Designing a minibinder against 2'-5' RNA ligase from Hydrogenimonas

The target is 2'-5' RNA ligase from Hydrogenimonas.

Target sequence: MRLFLASFANVDFYDDIKRDMEPFFDAKWVEPKNLHLTWYFFGEQPSAAPIIERLRELKMAPRLPMALQGYGTFGNPHPKVLFLKTSTVVSTVMHRKIAQMLGMEPDEPFKPHVTLARIKHTRSNGYRTLERPWMSEPLGTIEAPIYLIESRLTQNGPIYIPLEEF

Starting binder: MPGLSRRSRRRLRRMGITARQRLSIYELARILKALAAQGDRQAAAEAALVVRYVRREYGLDLSDDDIEEFASN

Computed backbone of the complex, before any changes:
């Protein structure tokens, strides 16, 4: 089973962002219902049960609200992911609690984000100087529930199946 | 280790806030202080959401003095 822990995101300006950025990229856009913050990626696992057991106390942790604002790209030498930013303070506190419950040390720094699109090719670098009204606005929220999600690949891309809510 | 003022301890107890809830409030105050130090528009928007959360969950309106005191615990 391909497993990850996430909270779903509500992006208020999704259509505006896509319209404004799409001319610059040949990309696969994440559908609004699938937008999320990944708390922890487990990869291929034999079952969900050990993860659910280790995270049982997560159900009692307070749920801190998080806002979405700002955007960026990952990828070097060329962008491969277009993403929205969220609070590093609030999300880092929650991520640390999750890592402690799992008894795990992540291999790389936690970079809280919501992926909007996976970029195949950059058509033009004009996006670097683009100025649009949404760039200075709050863009949405991360929803309070945290899910253990199974990702299944289909002919039409991945589908996300919630297995457990914390 | 600094502790709460006598006035603050009495206030929280009268509101029915448990010892576990106090620990959560201290953490939320530390987060509010860190967001204030960051000081950008995103941090201000996030802080407003946290303040609203504290009021909803605990019935508590945090003053600037409250945040400074609670964040120090």
């Amino acid at each position: 089973m391909r497993l990850f822990l996430a909270s779903f995101a509500n992006v208020d300006f999704y259509d505006d962002i896509k319209r404004d950025m799409e001319p610059f990229f040949d990309a696969k856009w994440v559908e609004p219902k699938n937008l999320h913050l990944t708390w922890y990626f487990f990869g291929e696992q034999p079952s969900a049960a050990p993860i659910i057991e280790r995270l049982r106390e997560l159900k009692m942790a307070p749920r801190l609200p998080m806002a979405l604002q700002g955007y960026g790209t990952f990828g070097n030498p060329h962008p491969k992911v277009l993403f929205l930013k969220t609070s590093t303070v609030v999300s880092t506190v929650m991520h640390r609690k999750i890592a402690q419950m799992l008894g795990m040390e992540p291999d790389e720094p936690f970079k809280p984000h919501v992926t909007l699109a996976r970029i195949k090719h950059t058509r033009s670098n004009g996006y670097r100087t683009l100025e649009r009204p949404w760039m200075s606005e709050p863009l949405g929220t991360i929803e309070a529930p945290i899910y253990l999600i199974e990702s299944r690949l289909t002919q039409n891309g991945p589908i996300y199946i919630p297995l457990e809510e914390f | 280790m600094p502790g709460l003022s006598r006035r603050s301890r009495r206030r929280l107890r009268r509101m029915g806030i448990t010892a576990r809830q106090r620990l959560s409030i201290y953490e939320l105050a530390r987060i509010l202080k860190a967001l204030a130090a960051q000081g950008d528009r995103q941090a201000a928007a996030e802080a407003a959401l946290v303040v609203r959360y504290v009021r909803r969950e605990y019935g508590l309106d945090l003053s600037d003095d409250d945040i400074e005191e609670f964040a120090s615990n």

Everything said here about binding, structures and outcomes alike, is inferred by computation, not observed in an experiment.

1. The baseline is the starting design, and the first mutant carries three swaps in the binder: Gln42 to Glu and Glu46 to Gln on helix 3, and Glu69 to Arg on helix 4. It ranks about the same, so the baseline stays. In the baseline, Gln42 only grazes the target, while Glu46 sits against the target's Ser87. In the mutant, the Glu42 side chain hydrogen-bonds to the backbone of Ser87. Gln46 reaches further, with side-chain hydrogen bonds to the backbone of the target's Pro65 and Ala67 and contacts with Met66, Ser87 and Val90. Residue 69 touches nothing steadily in either version. The binder also shifts, and its Leu28 and Ile31 lose their contacts with the target's Leu64 and Val93, which may offset the gains.

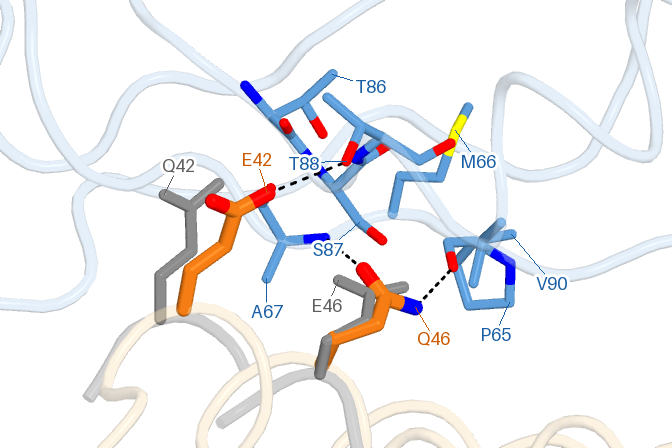
Glu46 to Gln and Gln42 to Glu, with the old side chains in gray, the new ones in orange and the target's residues, including Pro65, Ala67 and Ser87, in blue. These views use one predicted model apiece and draw its polar contacts as dashes; only those that persist from model to model count as bonds in the text.

2. Next come two swaps in the binder, Ala34 to Trp on helix 2 and Glu46 to Gln on helix 3. This mutant ranks higher and becomes the new baseline. Ala34 already rests on the target's Val89, and Trp34 keeps that partner with a much larger side chain. Gln46 again hydrogen-bonds to the backbone of the target's Pro65 and Ala67 and touches Met66, Ser87 and Val90. A likely reason is that the neutral amide suits this strip better than a charged acid, with the bulk of Trp34 perhaps adding to it. The two swaps arrive together, so neither earns the credit alone.

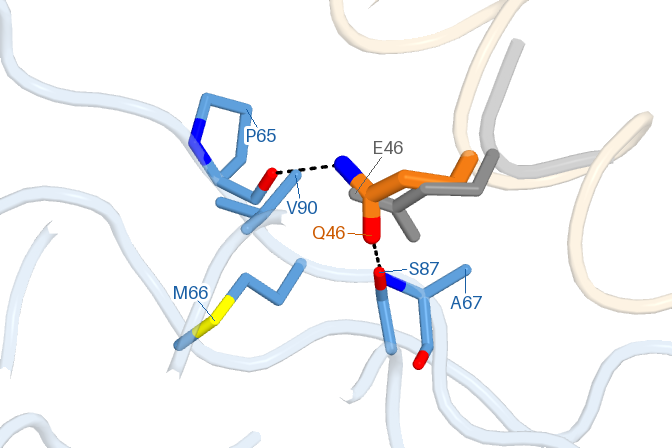
Glu46 to Gln, drawn with the target's Pro65, Met66, Ala67, Ser87 and Val90.

3. Now two swaps on the binder's helix 2: Ile31 to Val and Leu35 to Tyr. The mutant is predicted to bind far worse, and the baseline stays. In the baseline, Ile31 lightly touches the target's Leu64, Val89 and Val90, and Leu35 lies against Val89. The model finds no placement for the mutant that it trusts, so there are no new contacts to compare. The surroundings are greasy, and one plausible reading is that Tyr35 brings a polar hydroxyl and extra size to a spot that suited Leu.

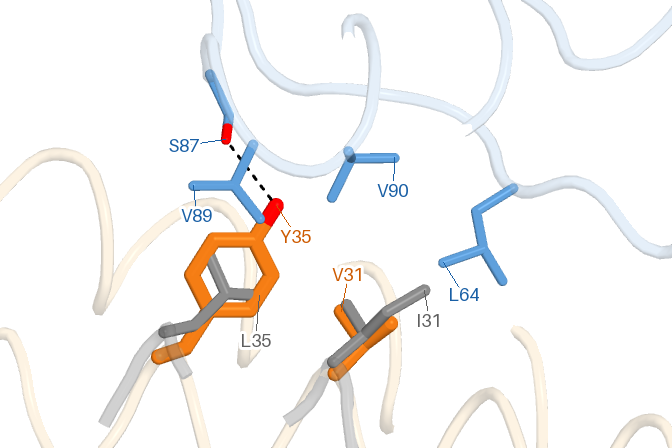
Leu35 to Tyr and Ile31 to Val, drawn with the target's Leu64, Ser87, Val89 and Val90.

4. This mutant combines Arg20 to Gln on the binder's helix 2 with Gln46 to Ser on helix 3. It ranks far lower, so nothing is carried forward. Arg20 makes only light contact with the target's Met60. Gln46 does much more, holding the backbone of the target's Pro65 and Ala67 and covering Met66, Ser87 and Val90. Once again the prediction gives no reliable pose. Ser is much shorter than Gln, so it probably cannot span the same set of partners, though the swap at 20 may contribute too.

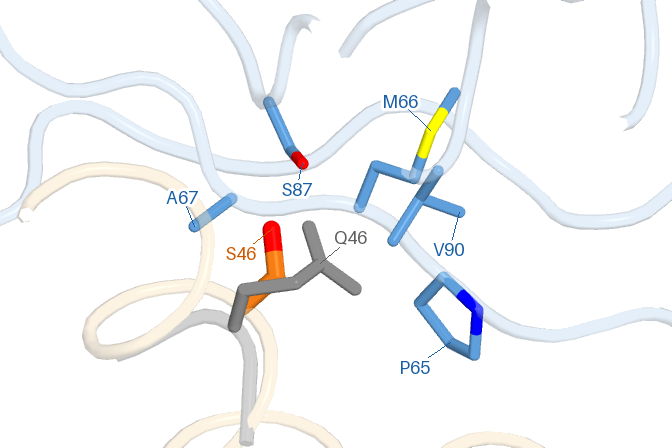
Gln46 to Ser, drawn with the target's Pro65, Met66, Ala67, Ser87 and Val90.

5. Two aromatics go into the binder here, Arg20 to Trp on helix 2 and Gln42 to Tyr on helix 3. Together they are expected to hurt badly, and the baseline is unchanged. Arg20 has its light touch on the target's Met60, while the Gln42 side chain hydrogen-bonds to the backbone of Ala67 and sits on Gln69 and Ser87. The mutant's position cannot be pinned down with any confidence. Both new side chains are bulky, and perhaps at least one of them does not fit, but the contacts cannot say which.

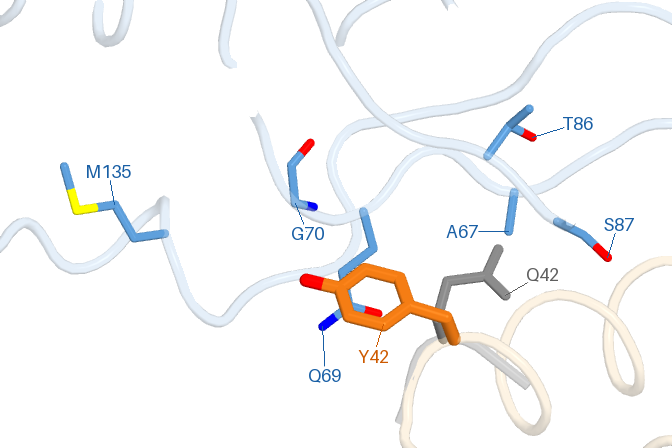
Gln42 to Tyr, with the variant laid onto the earlier design's pose, near the target's Ala67, Gln69, Thr86 and Ser87.

6. Three swaps on the binder's helix 3 follow: Arg41 to Lys, Ala45 to Val and Val50 to Asp. The mutant ranks far below the baseline, which stays in place. Before the change, the Arg41 side chain hydrogen-bonds to the backbone of the target's Ser136, Ala45 brushes Ala67 and Gln69, and Val50 packs against Leu64. Afterwards, no dependable complex is predicted. The most natural suspect is Asp50, since a negative charge is a poor partner for the target's oily Leu64, but three swaps at once leave that unproven.

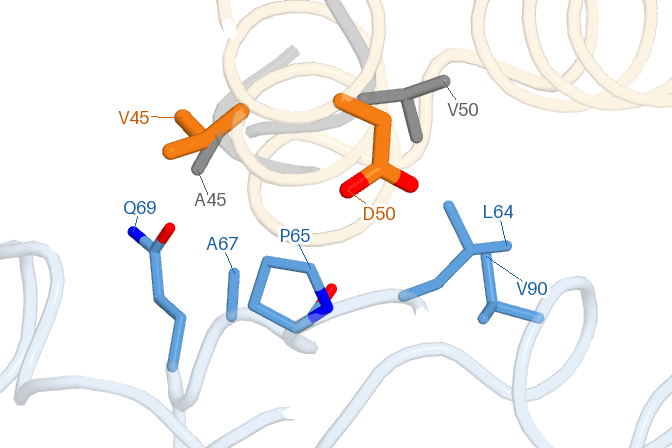
Val50 to Asp and Ala45 to Val, with the variant laid onto the earlier design's pose, near the target's Leu64, Pro65, Ala67, Gln69 and Val90.

7. Here two neighbors on the binder's helix 3 change, Ala45 to Trp and Gln46 to Thr. The pair is predicted to bind far worse, and the baseline holds. Ala45 lies lightly near the target's Ala67 and Gln69, and Gln46 makes its backbone hydrogen bonds to Pro65 and Ala67. The mutant yields no interface worth trusting. Thr is shorter than Gln and so probably loses some of that reach, while Trp45 may simply be too large. The trial does not separate the two.

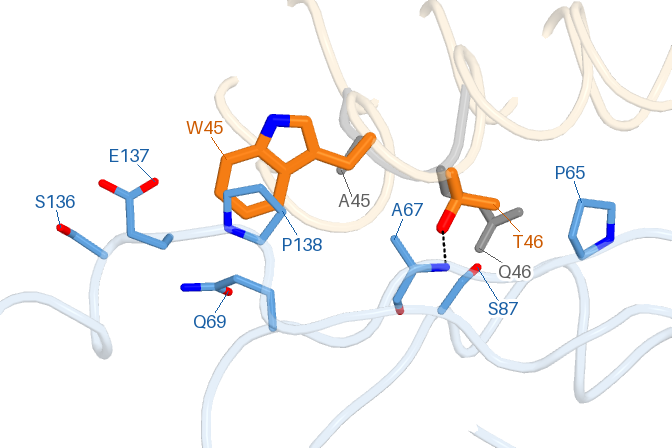
Gln46 to Thr and Ala45 to Trp, drawn with the target's Pro65, Ala67, Gln69, Ser87 and Pro138 among others.

8. The swaps are Glu27 to Met on the binder's helix 2 and Gln42 to Phe on helix 3. This mutant ranks lower, though not drastically, and is not kept. Glu27 starts in a salt bridge with the target's Lys97, and Met27 replaces it with contacts to Pro62 and Val93. Phe42 touches the target's Gln69, Thr86 and Ser87, with its own backbone hydrogen-bonded to Gln69. Arg41 gains a salt bridge with the target's Glu137, but Leu35, Val50 and Tyr53 lose contacts with Val89, Leu64 and Pro62. Losing the charge pairing at Lys97 may be part of the cost.

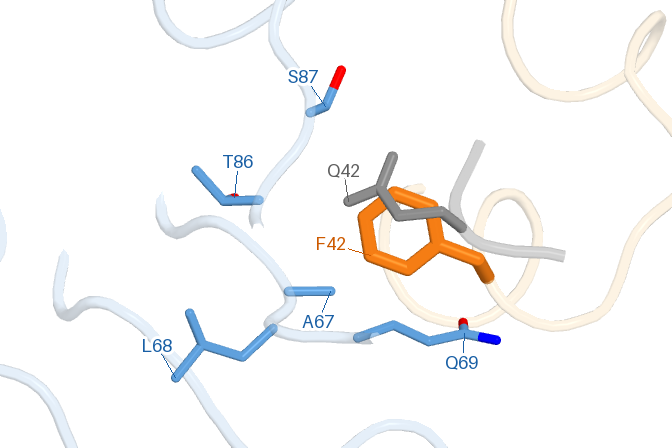
Gln42 to Phe, drawn with the target's Ala67, Leu68, Gln69, Thr86 and Ser87.

9. Three binder swaps this time: Ile31 to Trp on helix 2, then Leu49 to Ile and Val50 to Asp on helix 3. The mutant is expected to fare far worse, and the baseline remains. All three positions face greasy parts of the target. Ile31 lightly meets Leu64, Val89 and Val90, Leu49 covers Pro65, Met66, Ala67 and Thr141, and Val50 sits on Leu64. No convincing pose comes out for the mutant. Asp50 again sets a charge against Leu64, which is a reasonable suspect, though the other two swaps could matter as much.

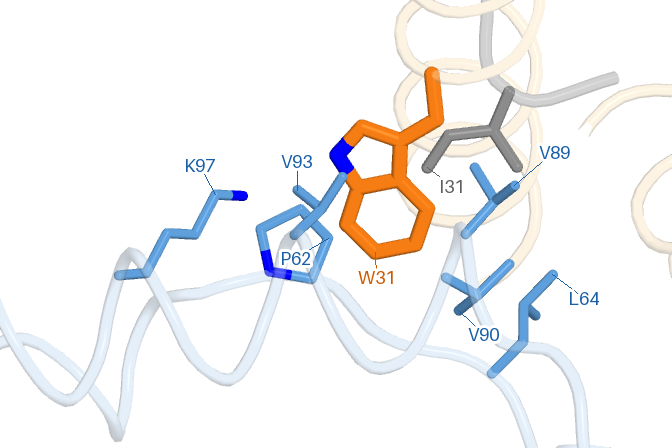
Ile31 to Trp, drawn with the target's Pro62, Leu64, Val89, Val90, Val93 and Lys97.

10. The binder now takes Glu27 to Pro on helix 2 and Gln42 to Leu on helix 3. This mutant ranks higher and becomes the baseline. Pro27 has no steady partner, so the salt bridge to the target's Lys97 is gone. Leu42 gives up the hydrogen bond to the backbone of Ala67 and packs on Ala67, Gln69 and Thr86. The binder shifts, with Ile31 and Leu32 gaining the target's Val89 as Trp34 and Leu35 lose it. Better apolar packing by Leu42 may explain the gain. Proline usually disturbs a helix, and nothing in the contacts shows it helping.

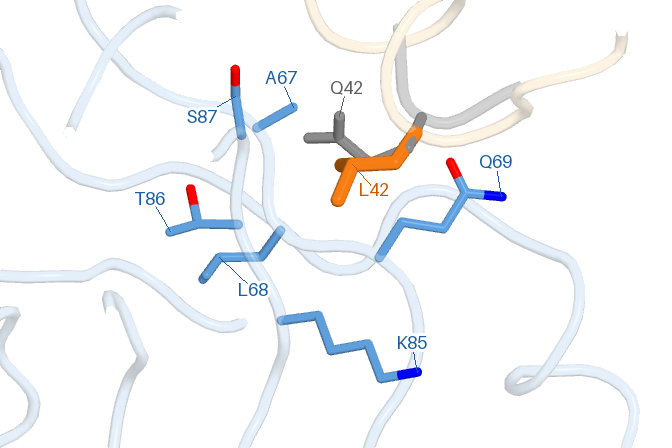
Gln42 to Leu, drawn with the target's Ala67, Leu68, Gln69, Lys85, Thr86 and Ser87.

11. Three swaps enter the binder: Ser24 to Lys on helix 2, and Leu42 to Glu and Val50 to Ile on helix 3. The result ranks far lower, so the baseline stays. The binder settles in a different pose. Glu42 leaves the target's Ala67, Gln69 and Thr86 for a salt bridge with Arg96 and a hydrogen bond to Gln100. Ile50 packs on Val93 instead of Leu64, and Lys24 moves from the edge of Pro62 to the edge of Gln69. A charged Glu42 probably prefers the target's Arg96 to the patch where Leu42 sat, which may help pull the binder away.

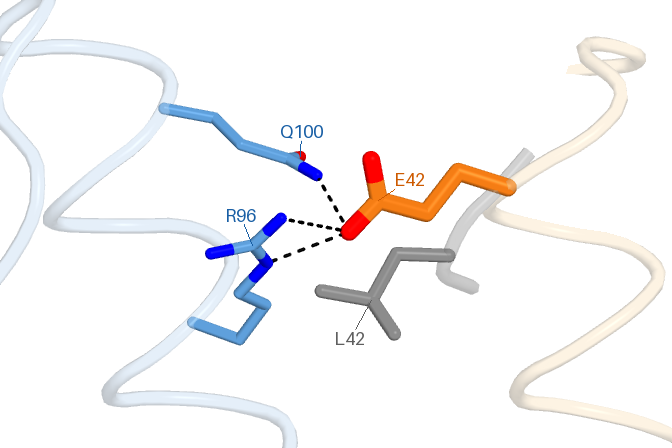
Leu42 to Glu, with the old binder laid onto the new pose, near the target's Arg96 and Gln100.

12. Two modest swaps in the binder come next, Ser24 to Asn on helix 2 and Glu57 to Arg on helix 3. The mutant is predicted to bind about as well as the baseline, which is kept. Ser24 skims the target's Pro62, and Asn24 does the same while also coming near Lys97. Residue 57 has no steady contact before or after, even with its charge reversed. So little changes at the interface that a flat result is unsurprising.

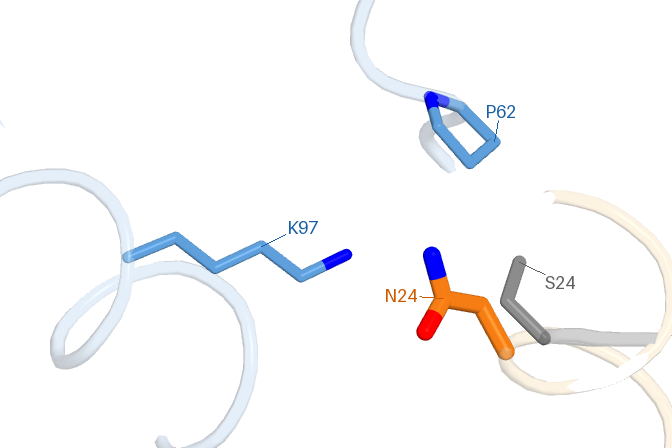
Ser24 to Asn, drawn with the target's Pro62 and Lys97.

13. Consider Ser24 to Phe on the binder's helix 2 together with Gln46 to Glu on helix 3. This mutant ranks far lower and is dropped. Ser24 is at the edge of the target's Pro62, whereas Gln46 is central, hydrogen-bonded to the backbone of Pro65 and Ala67 and packed on Met66, Ala67, Ser87 and Val90. The predicted complex is too uncertain to read. Glu46 restores a charge where the neutral amide was well placed, a likely handicap, but the large Phe24 could also be to blame.

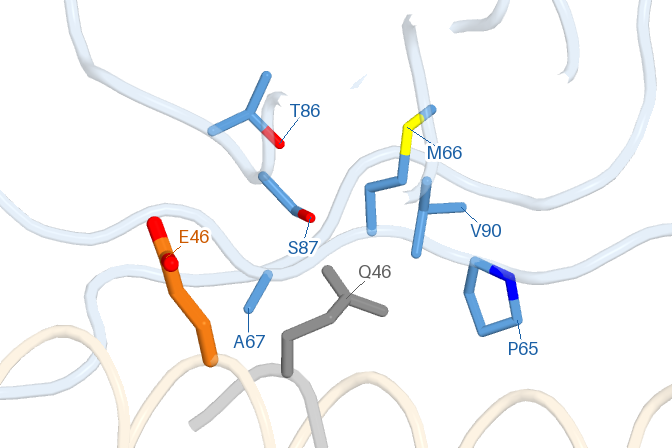
Gln46 to Glu, with the variant laid onto the earlier design's pose, near the target's Pro65, Met66, Ala67, Thr86, Ser87 and Val90.

14. The next mutant has Leu32 to Met on the binder's helix 2 and Leu42 to Ala on helix 3. It is expected to do far worse, and the baseline survives. Leu32 packs on the target's Val89, and Leu42 covers Ala67, Gln69 and Thr86. With both changed, the model no longer commits to a binding position. Ala is much smaller than Leu, so the patch around the target's Gln69 is probably left underfilled, although the Met swap cannot be ruled out.

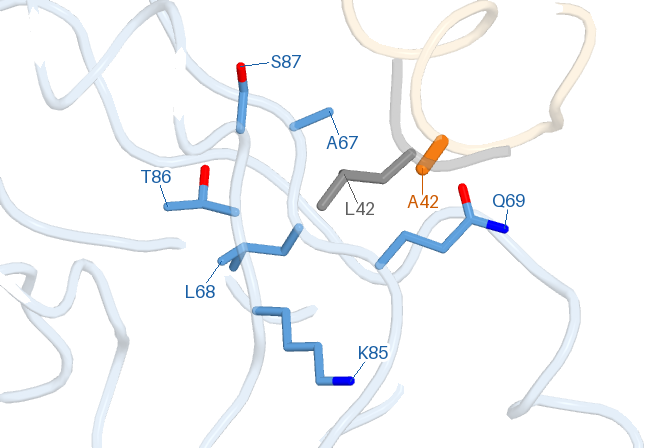
Leu42 to Ala, drawn with the target's Ala67, Leu68, Gln69, Lys85, Thr86 and Ser87.

15. Three binder swaps arrive together: Pro27 to Glu on helix 2, and Ala45 to Leu and Glu57 to Arg on helix 3. The mutant ranks far higher and is the new baseline. Glu27 recovers its salt bridge with the target's Lys97 and also touches Val93. Ala45 was only skimming the target, while Leu45 packs on Gln69 and Pro138. Arg57 still contacts nothing steadily. As the binder shifts, Leu28, Ile31 and Trp34 take up the target's Leu64, Val93 and Val89, while Gln21 and Leu32 let go of Pro62 and Val89. The restored charge pair and the larger apolar side chain at 45 both look helpful, in proportions this trial cannot resolve.

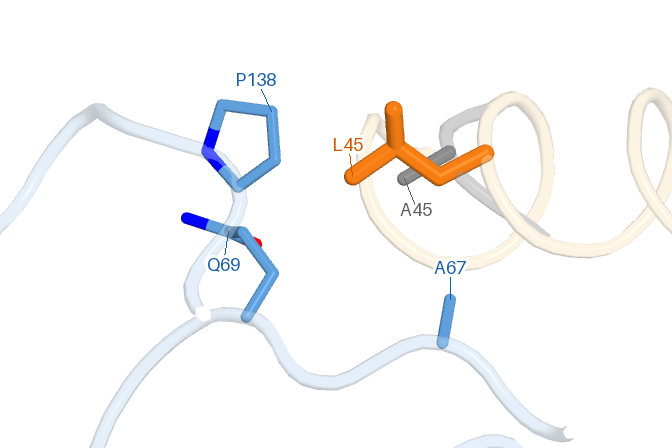
Ala45 to Leu, drawn with the target's Ala67, Gln69 and Pro138.

16. Two arginines are added to the binder, Gly3 to Arg in a loop and Ala44 to Arg on helix 3. The mutant ranks about the same, and the baseline stays. Neither position has a steady contact with the target before or after the swap. Extra positive charge placed away from the interface apparently has little to act on.

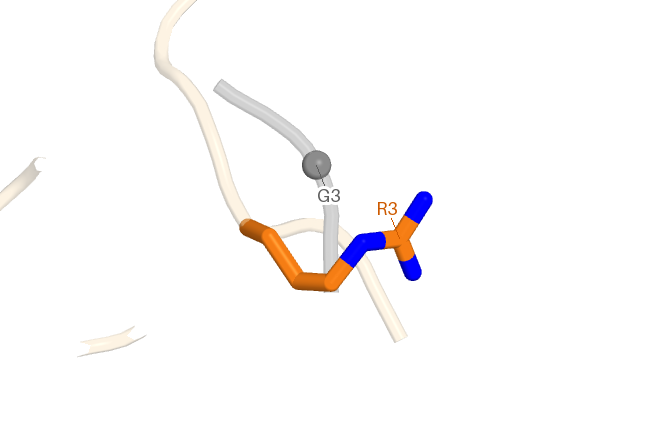
Gly3 to Arg, with no target residue close enough to be drawn.

The best design overall is therefore the mutant from paragraph 15. It is predicted to bind far better than the starting design, and the model is confident of its interface. It differs from the start by Ala34 to Trp, Gln42 to Leu, Ala45 to Leu, Glu46 to Gln and Glu57 to Arg.

Best binder: MPGLSRRSRRRLRRMGITARQRLSIYELARILKWLAAQGDRLAALQAALVVRYVRRRYGLDLSDDDIEEFASN

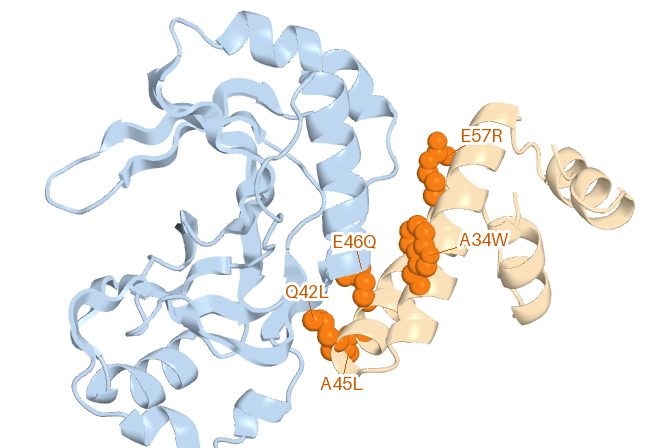
The whole final complex, with the target in pale blue, the binder in pale orange and the side chains that differ from the start as orange spheres.

So what does this target want from a binder? The predictions favor two helices with an apolar face. On helix 2, Leu28, Ile31, Trp34 and Leu35 meet the target's Leu64, Val89 and Val93. On helix 3, Leu42, Leu45, Leu49, Val50 and Tyr53 cover the surface from Pro62 to Gln69 and out to Pro138. Size matters as well as greasiness. At 42, Leu appears in a gain, while Ala, Phe, Tyr and a later Glu all appear in losses. At 45, Leu appears in a gain, while Val and Trp appear in losses. Every one of those mutants carried other swaps, so these are leanings, not rules.

Polar side chains are favored at a few defined places. Gln46 suits the exposed backbone of the target's Pro65 and Ala67, and every mutant that replaces it with Ser, Thr or Glu ranks far lower, always with a partner swap. Glu27 pairs with the target's Lys97, yet Pro27 also sat in a mutant that ranked higher, so that salt bridge looks useful but not essential. Arg41 reaches the backbone of Ser136, and its one replacement, Lys, was never tested alone.

What to avoid, on these predictions, is a charge facing the target's Leu64, since both mutants with Asp50 fall far behind. Changes to Ile31, Leu35 or Leu49 also look risky, again with the doubt that comes from combined swaps. Positions 3, 44, 57 and 69 make no steady contact, and swaps there seem to matter little.